# Side-chain replacements in a nanobody against proteasome assembly chaperone 3

The site on proteasome assembly chaperone 3 from Digenea poses a problem of mixed chemistry. Its β-strands expose a patch of leucines and isoleucines, bordered by threonines, histidines and loops that carry both charged and aromatic residues. A binder has to cover the greasy patch while leaving the polar groups around it with partners or with access to water.

Target sequence: MKFPVTSTTELALLDGDVHIHILKIEFSDHLIISLSENGKLGDLVLSIKQHDPASLTGNPMIVRSVDTRTILGVEKMNSHLLTRQIEQALNTEKTILVSTNLRKDVSFKDAQLICERLTEM

Starting nanobody (VHH) sequence: EVQLVESGGGLVQPGRSLTLSCAASGFTVRNYMTGWYRQAPGKQRELVALIVVEFPLYADSVKGRFTISRDNAKNSIYLQMNSLRPEDTALYYCAKFNLDATSDNVDDLFYWGQGTQVTVSS

Here is the predicted structure of the unmutated complex.
């Protein structure tokens, strides 16, 4: 497969009758996702998979944790939760960057819609 | 008005280096995803490098040889191209990504400069 691959779509959210733009750019080692109402970069959250000390000791059971870190914009719990939901839904080894420029926090149902759309893209 | 002006292209021998520059006006480069695309004769335009805030990202074909950078004070984007190969021959475009367009066509989501020609030949 030749990277990068770019895909875009639009999605109507349930809460607030909000229409968002979704951009996905996939590289061989990174995944860029932008969720915006106005096409600008917003708060940018980085998701990195990390191996905990158990995996470093040669334990045959690999335990992974996912760290999320705000690298641009305001530290918001909702942006971090959405990023973790996206990481879980896509289940990729790639580093994920998620930009959110949305006026309201994303509800659980709308996060589910976003994740389903990202899986189909 | 959004404008992107590329420069620095030329004819070089394989194994040599070039630095491309892109002067941007009408927007602040740090607020958008920006980067470089290229188009070889008879081929589709392809993403070469992208910079998101401080994260550079590269197409597999150029990883390890090309470096993208940004100078926010000059509102400019650069592409350092090392170890150039004949297959790098293309028209190189500076690009700004913007999602406020209402098109399903990915090409409509970008503003492009005029491009600068890079030719790698013996």
């Amino acid at each position: 497969m030749k990277f990068p691959v770019t895909s875009t779509t639009e999605l109507a959210l349930l809460d607030g009758d909000v229409h968002i733009h979704i951009l996905k750019i996939e590289f061989s080692d990174h995944l860029i996702i932008s969720l915006s109402e106005n096409g600008k970069l917003g708060d940018l959250v980085l998701s990195i998979k990390q191996h905990d000390p158990a995996s470093l000791t040669g334990n045959p059971m690999i335990v992974r944790s996912v760290d999320t870190r705000t690298i641009l914009g305001v530290e918001k719990m909702n942006s971090h939760l959405l990023t973790r939901q996206i990481e879980q839904a896509l289940n990729t080894e790639k580093t994920i960057l998620v930009s959110t420029n949305l006026r309201k926090d994303v509800s659980f149902k709308d996060a589910q819609l976003i994740c389903e759309r990202l899986t189909e893209m | 008005e959004v404008q992107l002006v590329e420069s620095g292209g030329g004819l070089v021998q394989p194994g040599r280096s070039l630095t491309l520059s892109c002067a941007a006006s009408g927007f602040t480069v740090r607020n958008y995803m920006t980067g470089w695309y290229r188009q070889a004769p008879g081929k589709q335009r392809e993403l070469v490098a992208l910079i998101v805030v401080e994260f550079p990202l590269y197409a597999d074909s150029v990883k390890g040889r090309f470096t993208i950078s940004r100078d926010n004070a000059k509102n400019s984007i650069y592409l350092q191209m090392n170890s150039l190969r004949p297959e790098d021959t293309a028209l190189y475009y500076c690009a700004k990504f913007n999602l406020d367009a209402t098109s399903d066509n990915v090409d409509d989501l970008f503003y492009w400069g005029q491009g600068t020609q890079v030719t790698v030949s013996s």

All structures and binding effects described here come from a computer model, and none has been measured. Residues are numbered sequentially along each chain, without an antibody numbering scheme.

In the starting model, the binder's CDR2 residues L50, V52, V53, F55 and L57 lie against target F27, H30, I32, L44, L46, I71, L72 and L97. Binder M33 in CDR1 and F97 and L99 in CDR3 gather around target L23. The framework also takes part, with binder L47 against target P4 and F27, and binder E46 and K63 forming salt bridges to target K2 and D29.

## Candidate 1: T102D

The predicted summary for T102D is a neutral change. Binder T102, in CDR3, only grazes target E10, and the aspartate keeps no lasting contact. An acid near a glutamate risks repulsion, but this one probably stays far enough away to matter little. The starting design remains the best so far.

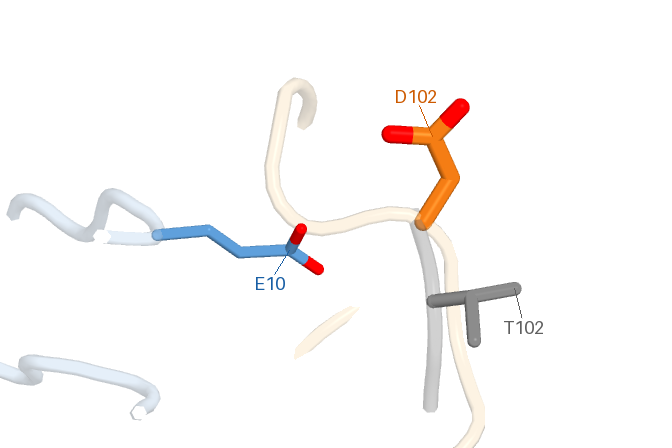
T102D beside target E10, with the old side chain in gray, the new one in orange and the target in blue. These views use one predicted model apiece and draw its polar contacts as dashes; the text goes by what most predictions agree on, which may be fewer bonds.

## Candidate 2: F97M

The takeaway for F97M is that computed binding holds steady. The binder's CDR3 phenylalanine rests on target L23. Methionine keeps that contact and reaches target I25, while binder M33 picks up target I32. A flexible hydrophobic chain seems to serve as well as a ring here, and the replacement is not carried forward.

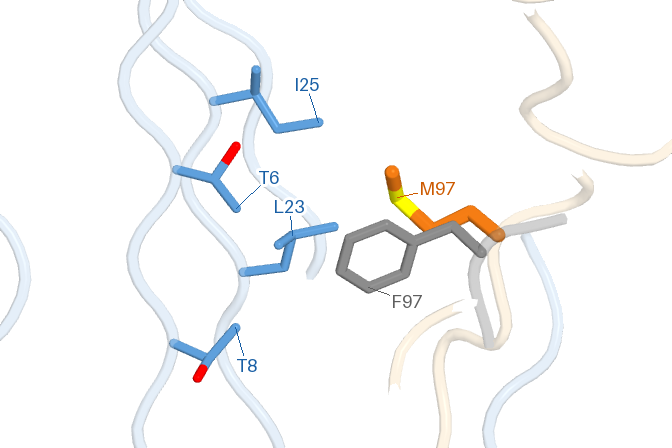
F97M with target T6, T8, L23 and I25.

## Candidate 3: F55I

The F55I variant's modelled grip on the target is tighter than before. Binder F55, in CDR2, touches target L46, I71 and L97, whereas isoleucine retains only L97. Elsewhere, binder A59 settles against target P4, and the backbones of binder D60 and target F3 form a hydrogen bond. The smaller side chain may let this stretch of the binder seat more comfortably, outweighing the local losses. F55I becomes the best design so far.

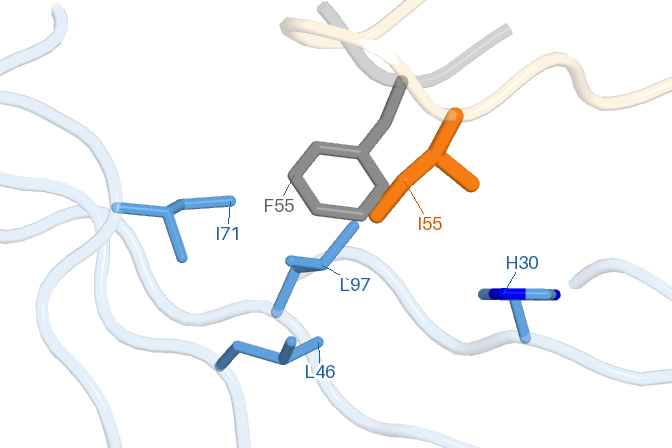
F55I with target H30, L46, I71 and L97.

## Candidate 4: V52W

The annotation for V52W is that the binder is predicted to bind the target worse. Binder V52, in CDR2, contacts target L44. Tryptophan spreads across target I32, L41, L44 and S99, and binder L99 gains target K40. Touching more residues need not mean a better fit, and the indole is plausibly too bulky for this space. Valine stays.

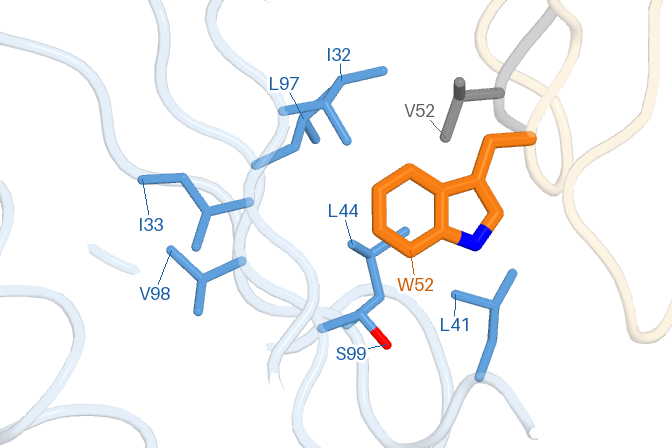
V52W among target residues including I32, L41, L44 and S99.

## Candidate 5: D104Y

D104Y leaves the binder's predicted hold on the target as it is in the best design so far. Binder D104, in CDR3, sits near the similarly charged target E10. Tyrosine removes that pairing and leans on target H21. Both changes look chemically helpful, so the contacts do not explain the lack of gain. The replacement is set aside.

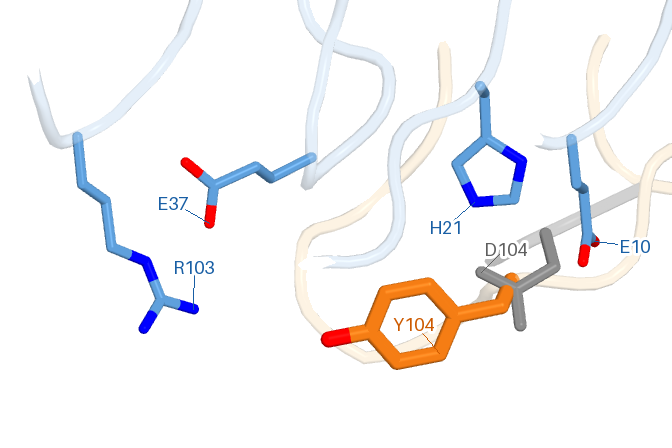
D104Y with target E10, H21, E37 and R103.

## Candidate 6: D104S

If D104S is made, binding to the target is expected to be comparable. Serine also removes the negative charge near target E10, and it just brushes target T8. With an acid, an aromatic and a small polar residue all faring alike, this binder position appears to contribute little. Aspartate is retained.

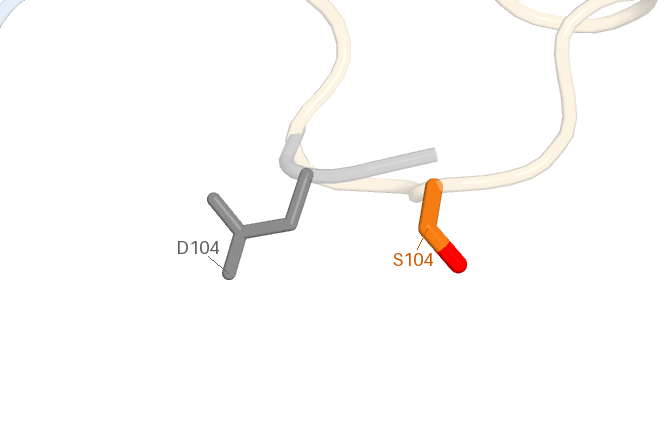
D104S, with the old binder laid onto the new pose and no target residue close enough to draw.

## Candidate 7: V52F

In summary, V52F is a predicted setback. Where the binder's valine meets target L44, phenylalanine meets target I32, S34, L41, L44, L97 and S99, and the binder shifts on the target. CDR1 gains a backbone hydrogen bond from binder N31 to target L41, plus contacts from binder Y32 to target G39 and binder M33 to target L23. However, binder A59 leaves target P4, and binder D60 loses its backbone bond to target F3. As with tryptophan, the likely problem is excess bulk, and valine is kept.

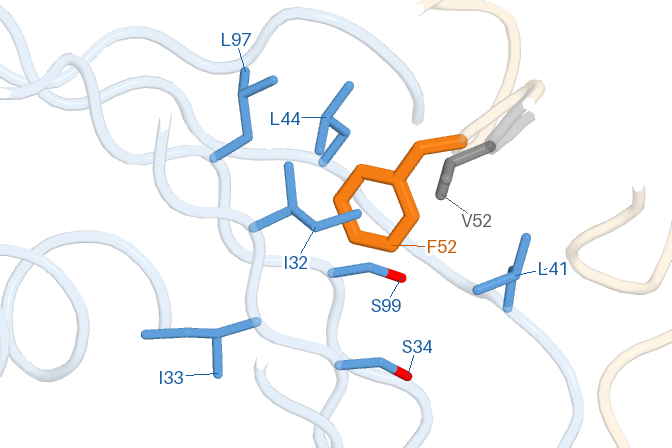
V52F, with the old binder laid onto the new pose, among target residues including I32, S34, L41, L44, L97 and S99.

## Candidate 8: A59V

For A59V, the takeaway is that modelled binding deteriorates. At this CDR2 position, valine rests on target P4 just as alanine does, but the neighboring binder D60 loses its backbone hydrogen bond to target F3. The branched side chain may prop the two backbones apart. Alanine stays.

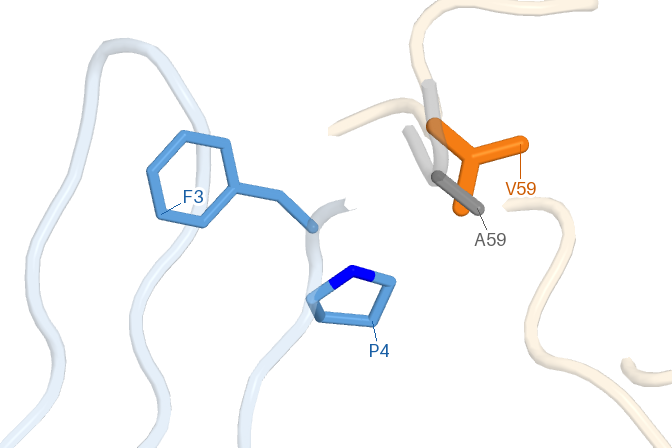
A59V beside target F3 and P4.

## Candidate 9: A59W

The A59W variant's grip is computed to be looser than that of the best design so far. Tryptophan keeps the contact with target P4 and makes its own hydrogen bond to the backbone of target F3. Binder V53, L99 and D100 also gain contacts with target L44, K40 and H21, respectively. Yet the backbone bond between binder D60 and target F3 disappears again. Both larger residues seem to obstruct the close approach that alanine allows, so alanine is retained.

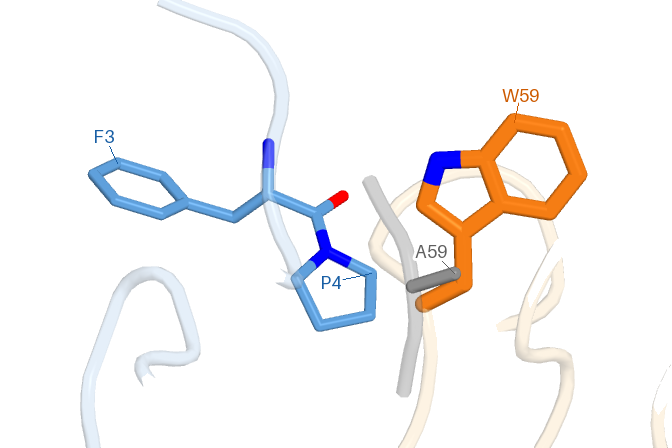
A59W beside target F3 and P4.

## Candidate 10: R30D

The annotation for R30D is that the binder is expected to bind no differently. Neither arginine nor aspartate at this CDR1 position engages the target in a sustained way, which probably explains why even a charge reversal has no evident effect. The best design so far is unchanged.

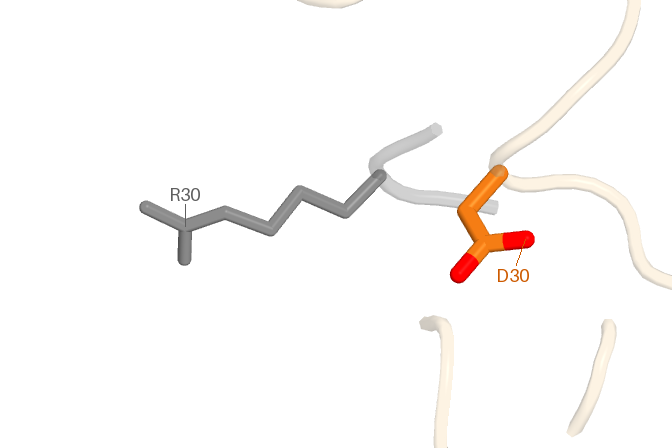
R30D, with no target residue near enough to be drawn.

## Candidate 11: F110A

F110A leaves the binder's predicted hold tighter than in the best design so far. Neither side chain at this CDR3 position has a persistent contact with the target. The gains appear elsewhere, as binder L50 meets target I32, binder L99 meets target L41 and binder D100 meets target H21. Removing the ring may let CDR3 settle differently, although the contacts do not establish a mechanism. F55I+F110A is carried forward.

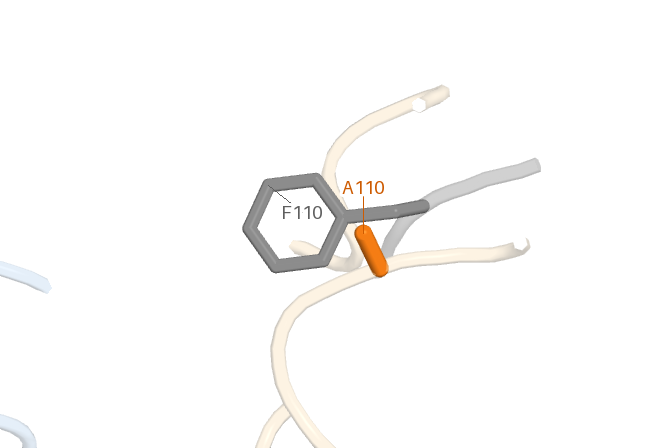
F110A, with no target residue within drawing distance.

## Candidate 12: M33V

If M33V is made, binding is predicted to be poorer. Binder M33 extends from CDR1 to target I32, while the shorter valine only skims target L41. A contact gained between binder V52 and target L44 does not make up the difference. The long, unbranched methionine probably supplies the reach needed to meet the hydrophobic patch, and it stays.

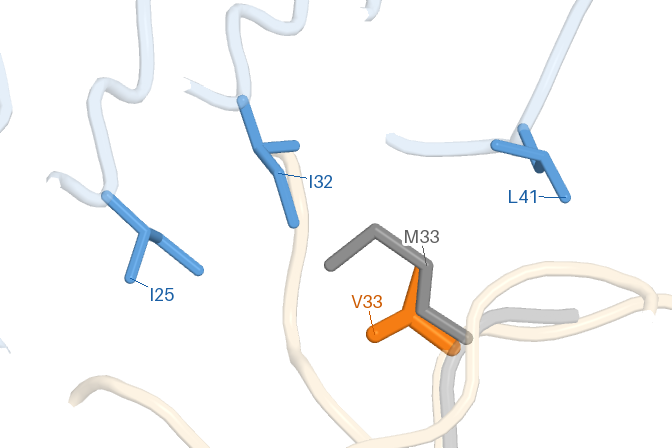
M33V with target I25, I32 and L41.

## Candidate 13: I55P

The computed summary for I55P is a setback. Binder I55 lies against target L97, and proline has no stable contact with the target. Proline also restricts the backbone and may distort the CDR2 turn. Taken with F55I, this suggests that the position suits a medium-sized hydrophobic side chain, less bulky than phenylalanine but able to reach the target. Isoleucine is kept.

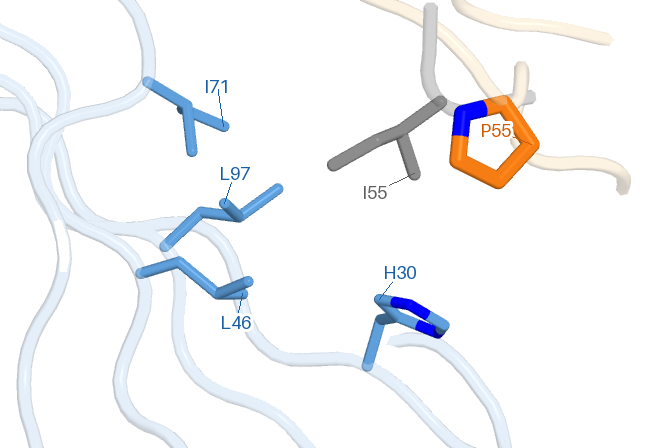
I55P with target H30, L46, I71 and L97.

## Candidate 14: Y58F

The takeaway for Y58F is that predicted binding holds steady. In CDR2, binder Y58 makes only glancing contact with target F27, and phenylalanine does the same. The hydroxyl group apparently adds little to the interface. The replacement is not adopted.

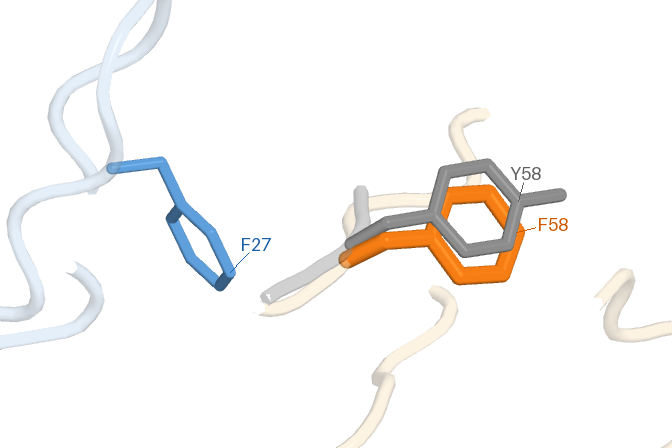
Y58F beside target F27.

## Candidate 15: Y32S

The Y32S variant's grip on the target is predicted to be tighter than before. In the best design so far, binder Y32 in CDR1 only grazes target L41, and so does serine. The gains are in CDR3, where binder T102 now lies against target T9 and E10 and forms a hydrogen bond with target H21. In exchange, binder L50 loses target I32, binder D100 loses target N38, and binder D104 loses a hydrogen bond to the backbone of target T8. The benefit looks indirect, perhaps because removing the ring gives CDR3 room to rearrange along the polar strands. Y32S is carried forward.

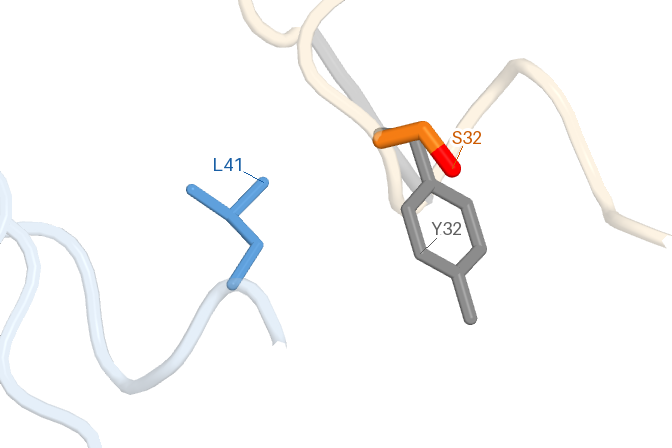
Y32S beside target L41.

## Candidate 16: L57I

The annotation for L57I is that modelled binding is no different. Both isomers at this CDR2 position contact target F27, H30 and I32. Binder L50 gains target I25, binder I55 gains target L46, and binder D104 recovers its bond to the backbone of target T8. Against that, binder M33 loses target L41, and binder D60 loses its hydrogen bonding to target F3. These changes appear to cancel, which suggests that losing this backbone pairing can sometimes be offset. Leucine stays.

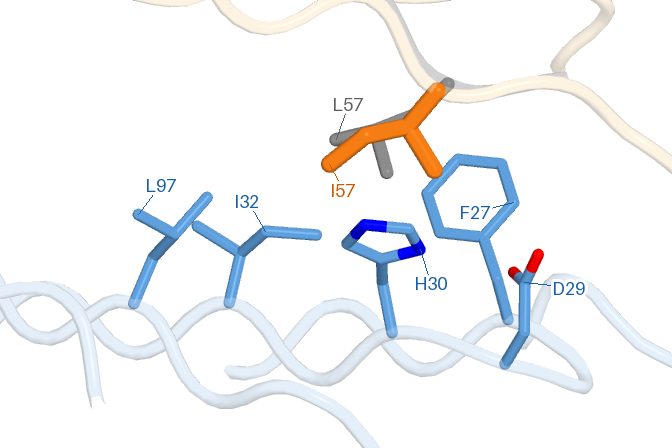
L57I with target F27, D29, H30, I32 and L97.

## The resulting design: Y32S+F55I+F110A

The best design in the series is Y32S+F55I+F110A. Its predicted binding ranks far above that of the start, and its interface is modelled with confidence.

Final sequence: EVQLVESGGGLVQPGRSLTLSCAASGFTVRNSMTGWYRQAPGKQRELVALIVVEIPLYADSVKGRFTISRDNAKNSIYLQMNSLRPEDTALYYCAKFNLDATSDNVDDLAYWGQGTQVTVSS

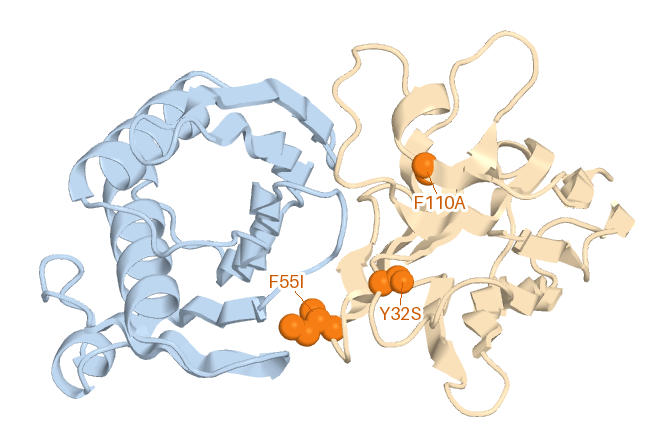
The whole final complex, with the target in pale blue, the binder in pale orange and the side chains of Y32S+F55I+F110A as orange spheres.

## What this target wants from a binder

The predictions favor a mostly aliphatic surface over the target's hydrophobic patch. Binder L47, L50 and L57 surround target F27, while binder V52, V53 and I55 meet target L44, L72 and L97, respectively. Binder position 33 does better with the reach of methionine toward target I32 and L41. There is some latitude at binder position 57, where leucine and isoleucine fare alike, and at binder position 97, which accepts phenylalanine or methionine.

Around the patch, the favored design makes close backbone and polar contacts. A small binder A59 sits on target P4, binder D60 pairs with the backbone of target F3, and binder K63 forms a salt bridge with target D29. In CDR3, binder L99 covers the target loop from G39 to L41, binder D100 and T102 hydrogen-bond with target H21, and binder S103 does so with target T8. Small residues are preferred to the original aromatics at binder positions 32 and 110, apparently for indirect reasons, while changing the charge at binder positions 30, 102 and 104 brings no predicted gain in the variants tried.

The predictions argue against large aromatics at binder position 52, enlarging the alanine at 59, shortening the methionine at 33, and either proline or phenylalanine in place of isoleucine at 55. They favor side chains sized to the available space, even when a larger one would touch more of the target.